# Shaping a minibinder against a YlbF family regulator

The target is a YlbF family regulator from Bacillota.

Target sequence: MKPQVLAKELANSIRESQEYLTWQKAKEELDKHEAAKIMLEDFRKKQWELEQTRISGETVPADQEEQFKKLAEIIQYNPYVRDFLIAEMNLNQMIMEIQRIIASALGVEIPEEDESGGEDVGEE

Starting minibinder: SRPLRQFLQIQIDIVEALAEDSDGEEFDVEAFVRFARRVLLRLFESADPEDREDIREAYDRLFEIAQQ

In silico complex, binder last:
Amino acid sequence: MKPQVLAKELANSIRESQEYLTWQKAKEELDKHEAAKIMLEDFRKKQWELEQTRISGETVPADQEEQFKKLAEIIQYNPYVRDFLIAEMNLNQMIMEIQRIIASALGVEIPEEDESGGEDVGEE
Amino acid sequence: SRPLRQFLQIQIDIVEALAEDSDGEEFDVEAFVRFARRVLLRLFESADPEDREDIREAYDRLFEIAQQ
Repeated sequence: MKPQVLAKELANSIRESQEYLTWQKAKEELDKHEAAKIMLEDFRKKQWELEQTRISGETVPADQEEQFKKLAEIIQYNPYVRDFLIAEMNLNQMIMEIQRIIASALGVEIPEEDESGGEDVGEE
Repeated sequence: SRPLRQFLQIQIDIVEALAEDSDGEEFDVEAFVRFARRVLLRLFESADPEDREDIREAYDRLFEIAQQ
């Protein structure tokens, strides 16, 4: 079976998952609140800027990483941002598990994520 | 390496399949592209120099899909 056919079936399964549906509902709720939308947009812009540094082969300065972590903590005082980021973390964890299965089948190792990533919504 | 290129192509195929099914605005293809790019960043930072160009090309392709 061609990988492209399996990719389409996987995409359909993801769209039917509880993780995706919960993420979708949380996004819809966030979009009703202007302050939450602005906070998420700012967070994503900063996240994208750090990604550009990393993909260029440069190291993100430690103070920039710390500032990003503080931003992630601060925006979660908004309950709509917090709920959305939790839902997105759960969806991302499901996607990452799938990608590790695919990578393992091909003999590709995905390095473990640094604990300072976008998983700081830990709760409990 | 060939296994890495196969993995990268599968990531692109998944995102393209999601984009095809989400012509409406209900589905945020950009979020899935962001998830895939995080994996590619991890691979890029640990990759041999020869593999880094392949990874960057896939990363750029995913960004292009999100821009549609």

All structures and binding outcomes here are predictions from a modelled interface, not measurements.

## The edge of helix 1 and the faces of helices 2 and 3

Round 1. Which way does binding move when the binder takes the substitution D13F?

Result: Neither way, by prediction. Binder D13, on helix 1, only grazes target Q4, and phenylalanine merely brushes target Q4 and A7. The position seems too peripheral for a large hydrophobic ring to bury much surface. The starting sequence remains the working design.

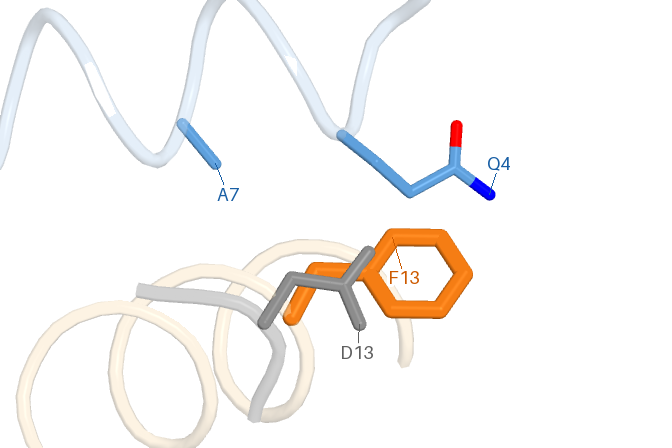
D13F beside target Q4 and A7, with the old side chain in gray, the new one in orange and target residues in blue. Dashes in these pictures mark polar contacts in a single prediction; some don't hold up in repeat predictions, and the text doesn't count them.

Round 2. Does F35K damage binding?

Result: It doesn't; predicted binding is stable. On helix 2, binder F35 lies against target E88, L91, N92 and I95. Lysine meets target N92, I95 and M96, while binder F63 loses touch with target W48. Lysine's long hydrocarbon stem may partly stand in for the ring. The working design keeps F35.

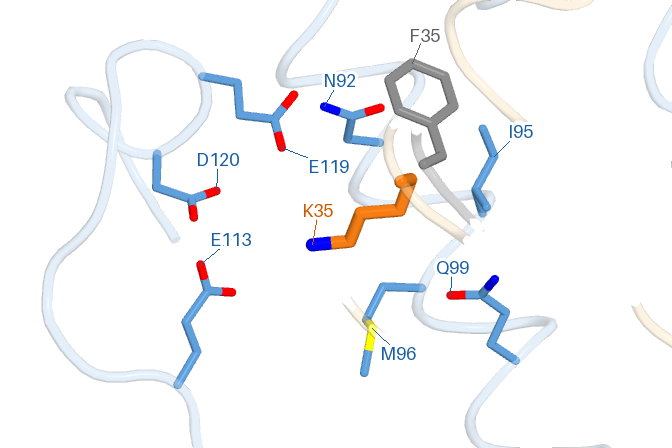
F35K with target residues including N92, I95, M96 and Q99.

Round 3. Is Y59R bad news for binding?

Result: No, the prediction is neutral. Binder Y59, on helix 3, hydrogen-bonds to target E51 and Q52 and rests on target I55. Arginine retains only the I55 contact. Elsewhere, binder L43 reaches target I110 and binder R56 bonds to the backbone of target S56, which may offset the loss. Y59 stays.

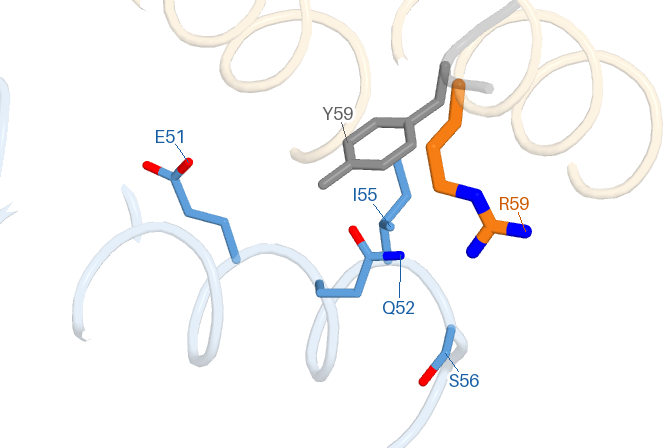
Y59R beside target E51, Q52, I55 and S56.

Round 4. Does R34P send binding up or down?

Result: Computed binding stays about level. Binder R34 forms a salt bridge with target E88 but also presses against the positively charged target R44. Proline makes no lasting contact, and binder A31 picks up target Y20. Removing an attraction and a repulsion together may roughly cancel out. R34 is retained.

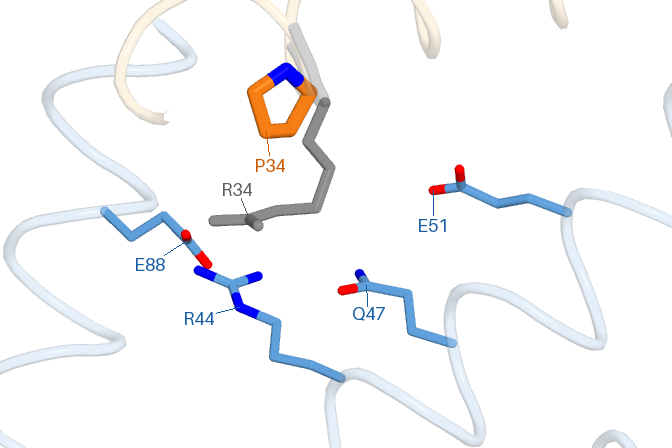
R34P with target R44, Q47, E51 and E88.

## Around target W23, Q99 and Y20

Round 5. Does F27Y harm binding?

Result: It doesn't; predicted binding improves. Binder F27 has no consistent partner, whereas tyrosine settles against target W23, K27 and F84. Binder L43 also gains target I110. An aromatic ring suits those two aromatic neighbours and the lysine stem, and the hydroxyl may suit a partly exposed site, though no hydrogen bond appears to explain its advantage. F27Y enters the working design.

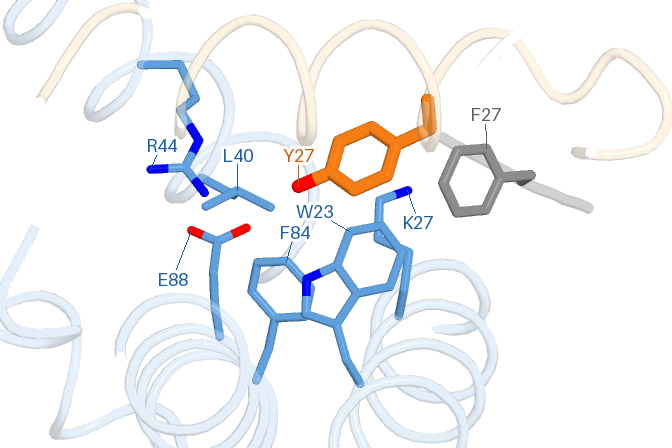
F27Y, with the old binder laid onto the new pose, among target residues including W23, K27 and F84.

Round 6. Are F7H, R38Q, D48N and Y59W together bad news?

Result: No, good news: modelled binding rises. Like the phenylalanine before it, binder H7 touches target I102 and A103, but it trades target L106 for I110 and hydrogen-bonds to target Q99. Binder Q11 now just rests against that glutamine instead of bonding to it.

Binder R38 leans on target E124, whereas Q38 hydrogen-bonds to target E51. Binder W59 gives up tyrosine's bond to E51, keeps the one to target Q52, and spreads across target W48, E51 and I55. Binder loop position 48 has no stable contact in either form. In addition, binder S22 bonds to target R15 and binder R42 meets target I110. The new polar pairings and broader packing may both help, but no single substitution can take the credit. All four are carried forward.

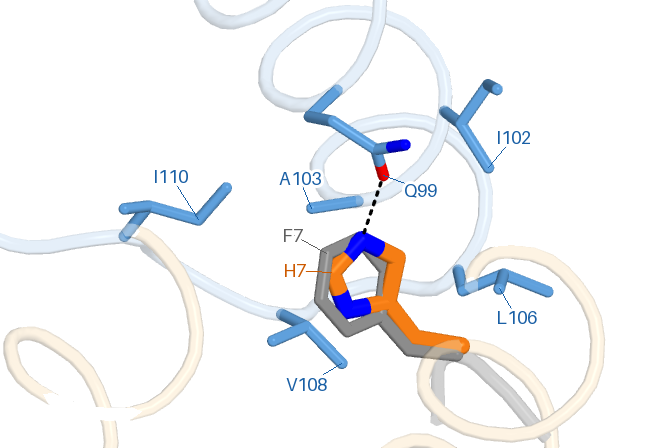
F7H with target Q99, I102, A103, L106, V108 and I110.

Round 7. In which direction do L18F and F32M move binding?

Result: Upward; binding is predicted to improve. Binder L18 touches target A11 and I14, while F18 covers target A11, R15 and Y20, keeping the backbone hydrogen bond to R15. Binder M32 preserves the contact of F32 with target Y20 and adds target I95. Binder D28 gains a bond to target Q24 and binder F44 reaches target R54, although binder D21 leaves R15.

Both new side chains meet target Y20, so a ring at one position and a flexible chain at the other may fit well as a pair. Both join the working design.

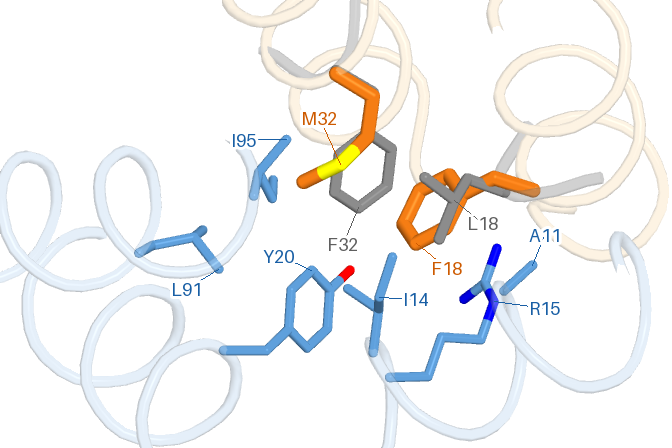
L18F and F32M with target A11, I14, R15, Y20, L91 and I95.

Round 8. Do H7T and Y27I damage binding?

Result: They do; predicted binding suffers. Binder T7 touches only target A103, giving up histidine's bond to target Q99 and its contacts with I102 and I110. Binder I27 holds target W23 and K27 but misses F84. Binder Q6 also loses target L106, and binder D28 loses target W23 and Q24. These shorter, branched side chains probably lack the reach of the rings, though their effects cannot be separated. H7 and Y27 stay.

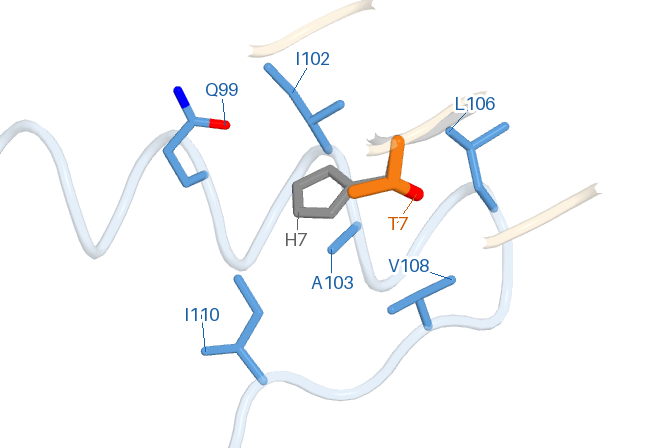
H7T among target residues including Q99, I102, A103 and I110.

## The middle of helix 1 and the start of helix 2

Round 9. Is I14L bad news for binding?

Result: No, it is neutral news in the model. Binder I14 sits against target A7 and L10, and leucine shifts to target L10 and A11. One small hydrophobic contact replaces another, apparently an even trade. The working design keeps I14.

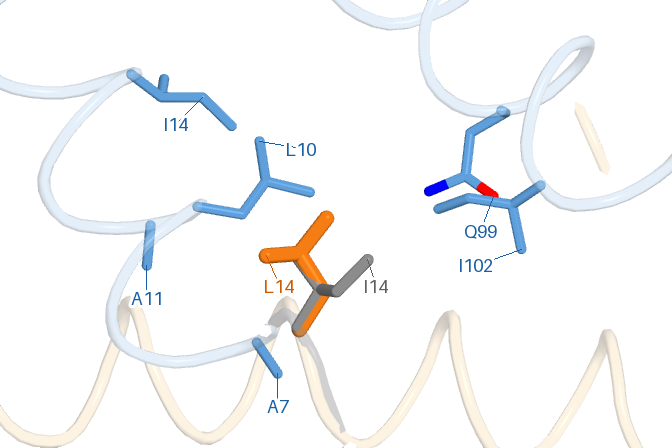
I14L near target residues including A7, L10 and A11.

Round 10. Which way does binding go with Q11V and D28E?

Result: No clear shift is predicted. Binder Q11 rests on target Q99, which valine scarcely reaches. Binder E28 preserves aspartate's hydrogen bonds to target Y20 and Q24 and its contact with W23, suggesting that either acid can serve. Binder H7, Y27 and V39 lose target I102, F84 and I110, respectively, at no evident net cost. Neither substitution is adopted.

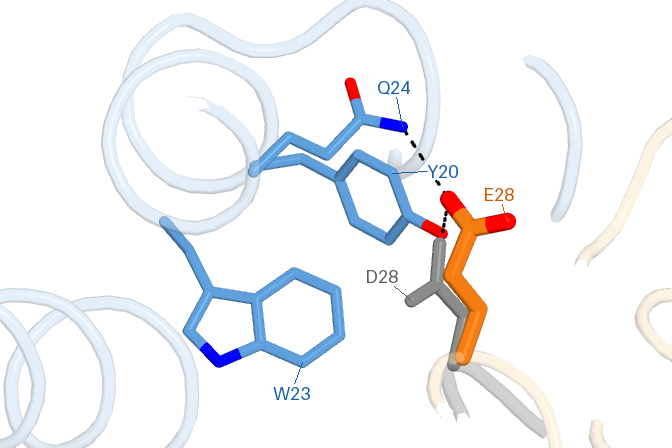
D28E beside target Y20, W23 and Q24.

Round 11. Does D13A hurt binding?

Result: It doesn't; computed binding holds steady. Aspartate and alanine both just skim target A7, and binder H7 slips away from target I110. Together with round 1, this suggests that binder position 13 contributes little, whether large, small or charged. D13 remains.

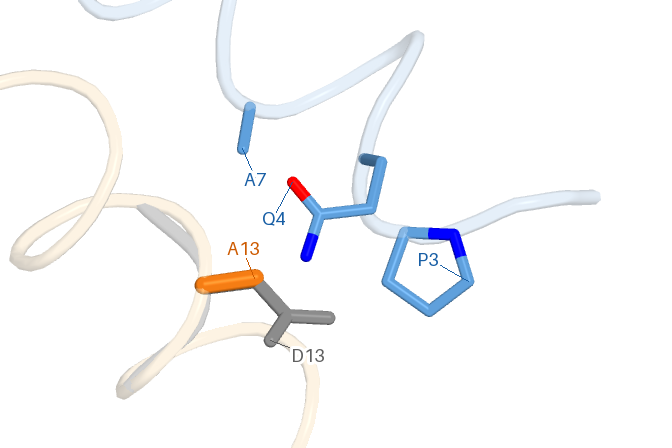
D13A beside target P3, Q4 and A7.

Round 12. Do Y27D, A31F, Q38S and R52L spell trouble?

Result: Yes, predicted binding falls sharply. Binder D27 forms a salt bridge with target K27 but abandons target W23 and F84 and sits near the like-charged target D31. Binder A31 touches only target W23, while F31 also extends to target E88, L91, N92 and I95. Binder S38 loses the bond to target E51, and binder L52 loses arginine's faint touch on target G57.

Binder H7 adds target L106 and V108, but binder F18 trades target Y20 for I14, and binder D28 loses target W23 and Q24. The lost aromatic packing and hydrogen bonds plausibly outweigh the new contacts, though the blame cannot be divided. None of the four is kept.

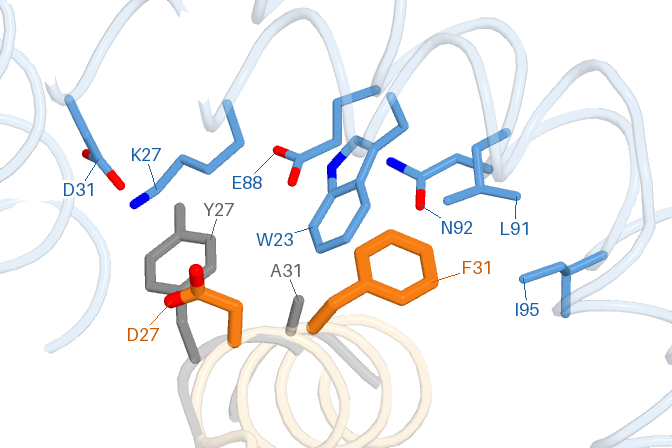
Y27D and A31F with target W23, K27, D31, E88, L91, N92 and I95.

Round 13. Do D28E and F63V move binding up or down?

Result: Neither; the prediction is about the same. Binder E28 again keeps the bonds to target Y20 and Q24, and binder V63 still reaches target W48, so a ring seems unnecessary there. Binder D21 gains a salt bridge with target R15, while binder Y27 loses target F84. The working design is unchanged.

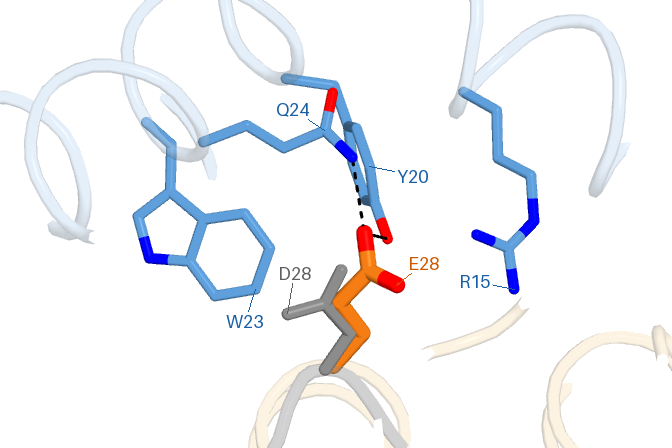
D28E with target R15, Y20, W23 and Q24.

## Along helix 2 and at the start of helix 1

Round 14. Does F35L damage binding?

Result: It does; modelled binding suffers badly. Leucine keeps target L91, N92 and I95 but loses the ring's contact with target E88, and binder Y27 parts from target F84. These losses do not explain so large a drop: lysine also loses E88 in round 2, and F84 is lost in neutral rounds. Leucine may lack the reach of phenylalanine or lysine, although round 2 uses an earlier working design. F35 stays.

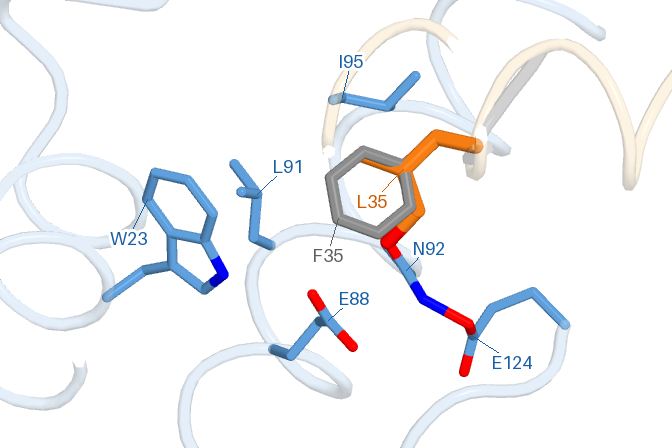
F35L among target residues including E88, L91, N92 and I95.

Round 15. Is the combination of binder substitutions Q11L, Q38N, F44V and I55W bad news?

Result: Yes, binding is predicted to be far weaker. Binder L11 still rests on target Q99, but binder N38 bonds to target N92 in place of E51. Binder F44 covers target R54, I55 and G57, and valine holds none of them. The binder's own I55 just grazes target I55, and tryptophan makes no lasting contact.

Binder E20 also loses its salt bridge to target K8, and binder V39 and L41 lose target I110 and R54, respectively. Uncovering the patch beneath binder F44 is a likely contributor, but that substitution is not tested alone. All four are set aside.

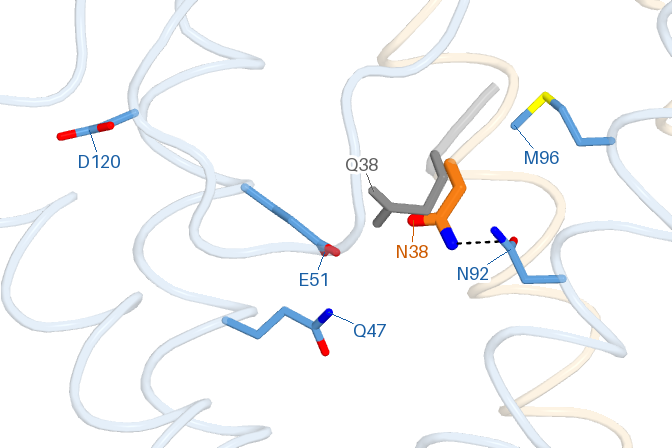
Q38N with target Q47, E51, N92, M96 and D120.

Round 16. In which direction does L4N move binding?

Result: Downward; predicted binding deteriorates. Leucine and asparagine both only brush target V108, so the direct contacts offer no explanation. However, binder H7 loses its bond to target Q99 and swaps target I102 for V108, while binder E20 loses its salt bridge to target K8. Asparagine favors helices less than leucine does and may alter how helix 1 sits. L4 is retained.

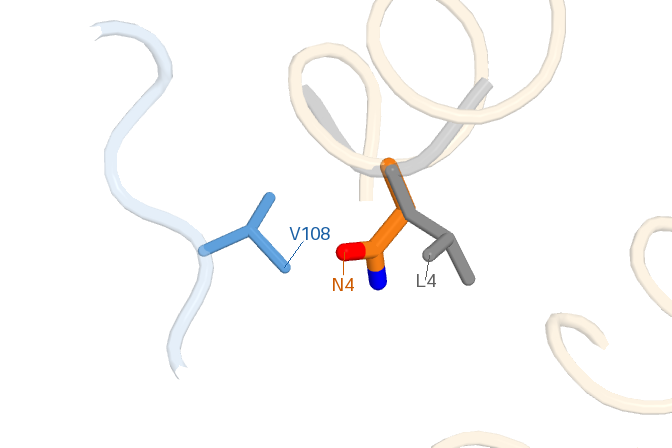
L4N beside target V108.

## The whole interface

The best design overall is the working design from round 7, carrying F7H, L18F, F27Y, F32M, R38Q, D48N and Y59W. Its predicted binding is far better than that of the start, and its interface is modelled with confidence.

Final minibinder: SRPLRQHLQIQIDIVEAFAEDSDGEEYDVEAMVRFARQVLLRLFESANPEDREDIREAWDRLFEIAQQ

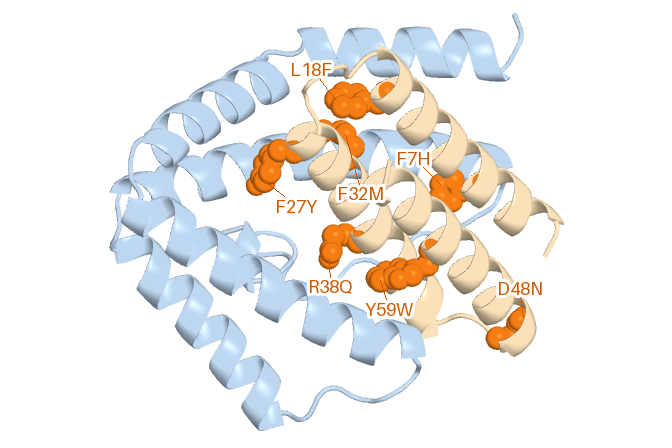
The final complex, with the target in pale blue, the binder in pale orange and side chains that differ from the start as orange spheres.

What does this target want from a binder? On helix 2, the predictions favor tyrosine at binder position 27, against target W23, K27 and F84, and phenylalanine at 35, against target E88, L91, N92 and I95. Single substitutions support both. Grouped substitutions suggest keeping binder F44 over target R54 and I55, binder Q38 bonded to target E51, and binder M32 beside target Y20 and I95. Either acid at binder position 28 can bond to target Y20 and Q24.

On the flanking helices, again from grouped substitutions, the predictions favor binder H7, which both packs and bonds to target Q99, binder F18 against target R15 and Y20, and binder W59 across target W48 and I55. Binder positions 13, 14 and 63 tolerate the replacements tried.

The predictions disfavor leucine at binder position 35, asparagine at 4, and combinations that shorten the side chains at 7, 27, 38 or 44. Overall, they favor aromatic side chains that cover the target's helical surfaces, supported by polar groups long enough to reach their partners.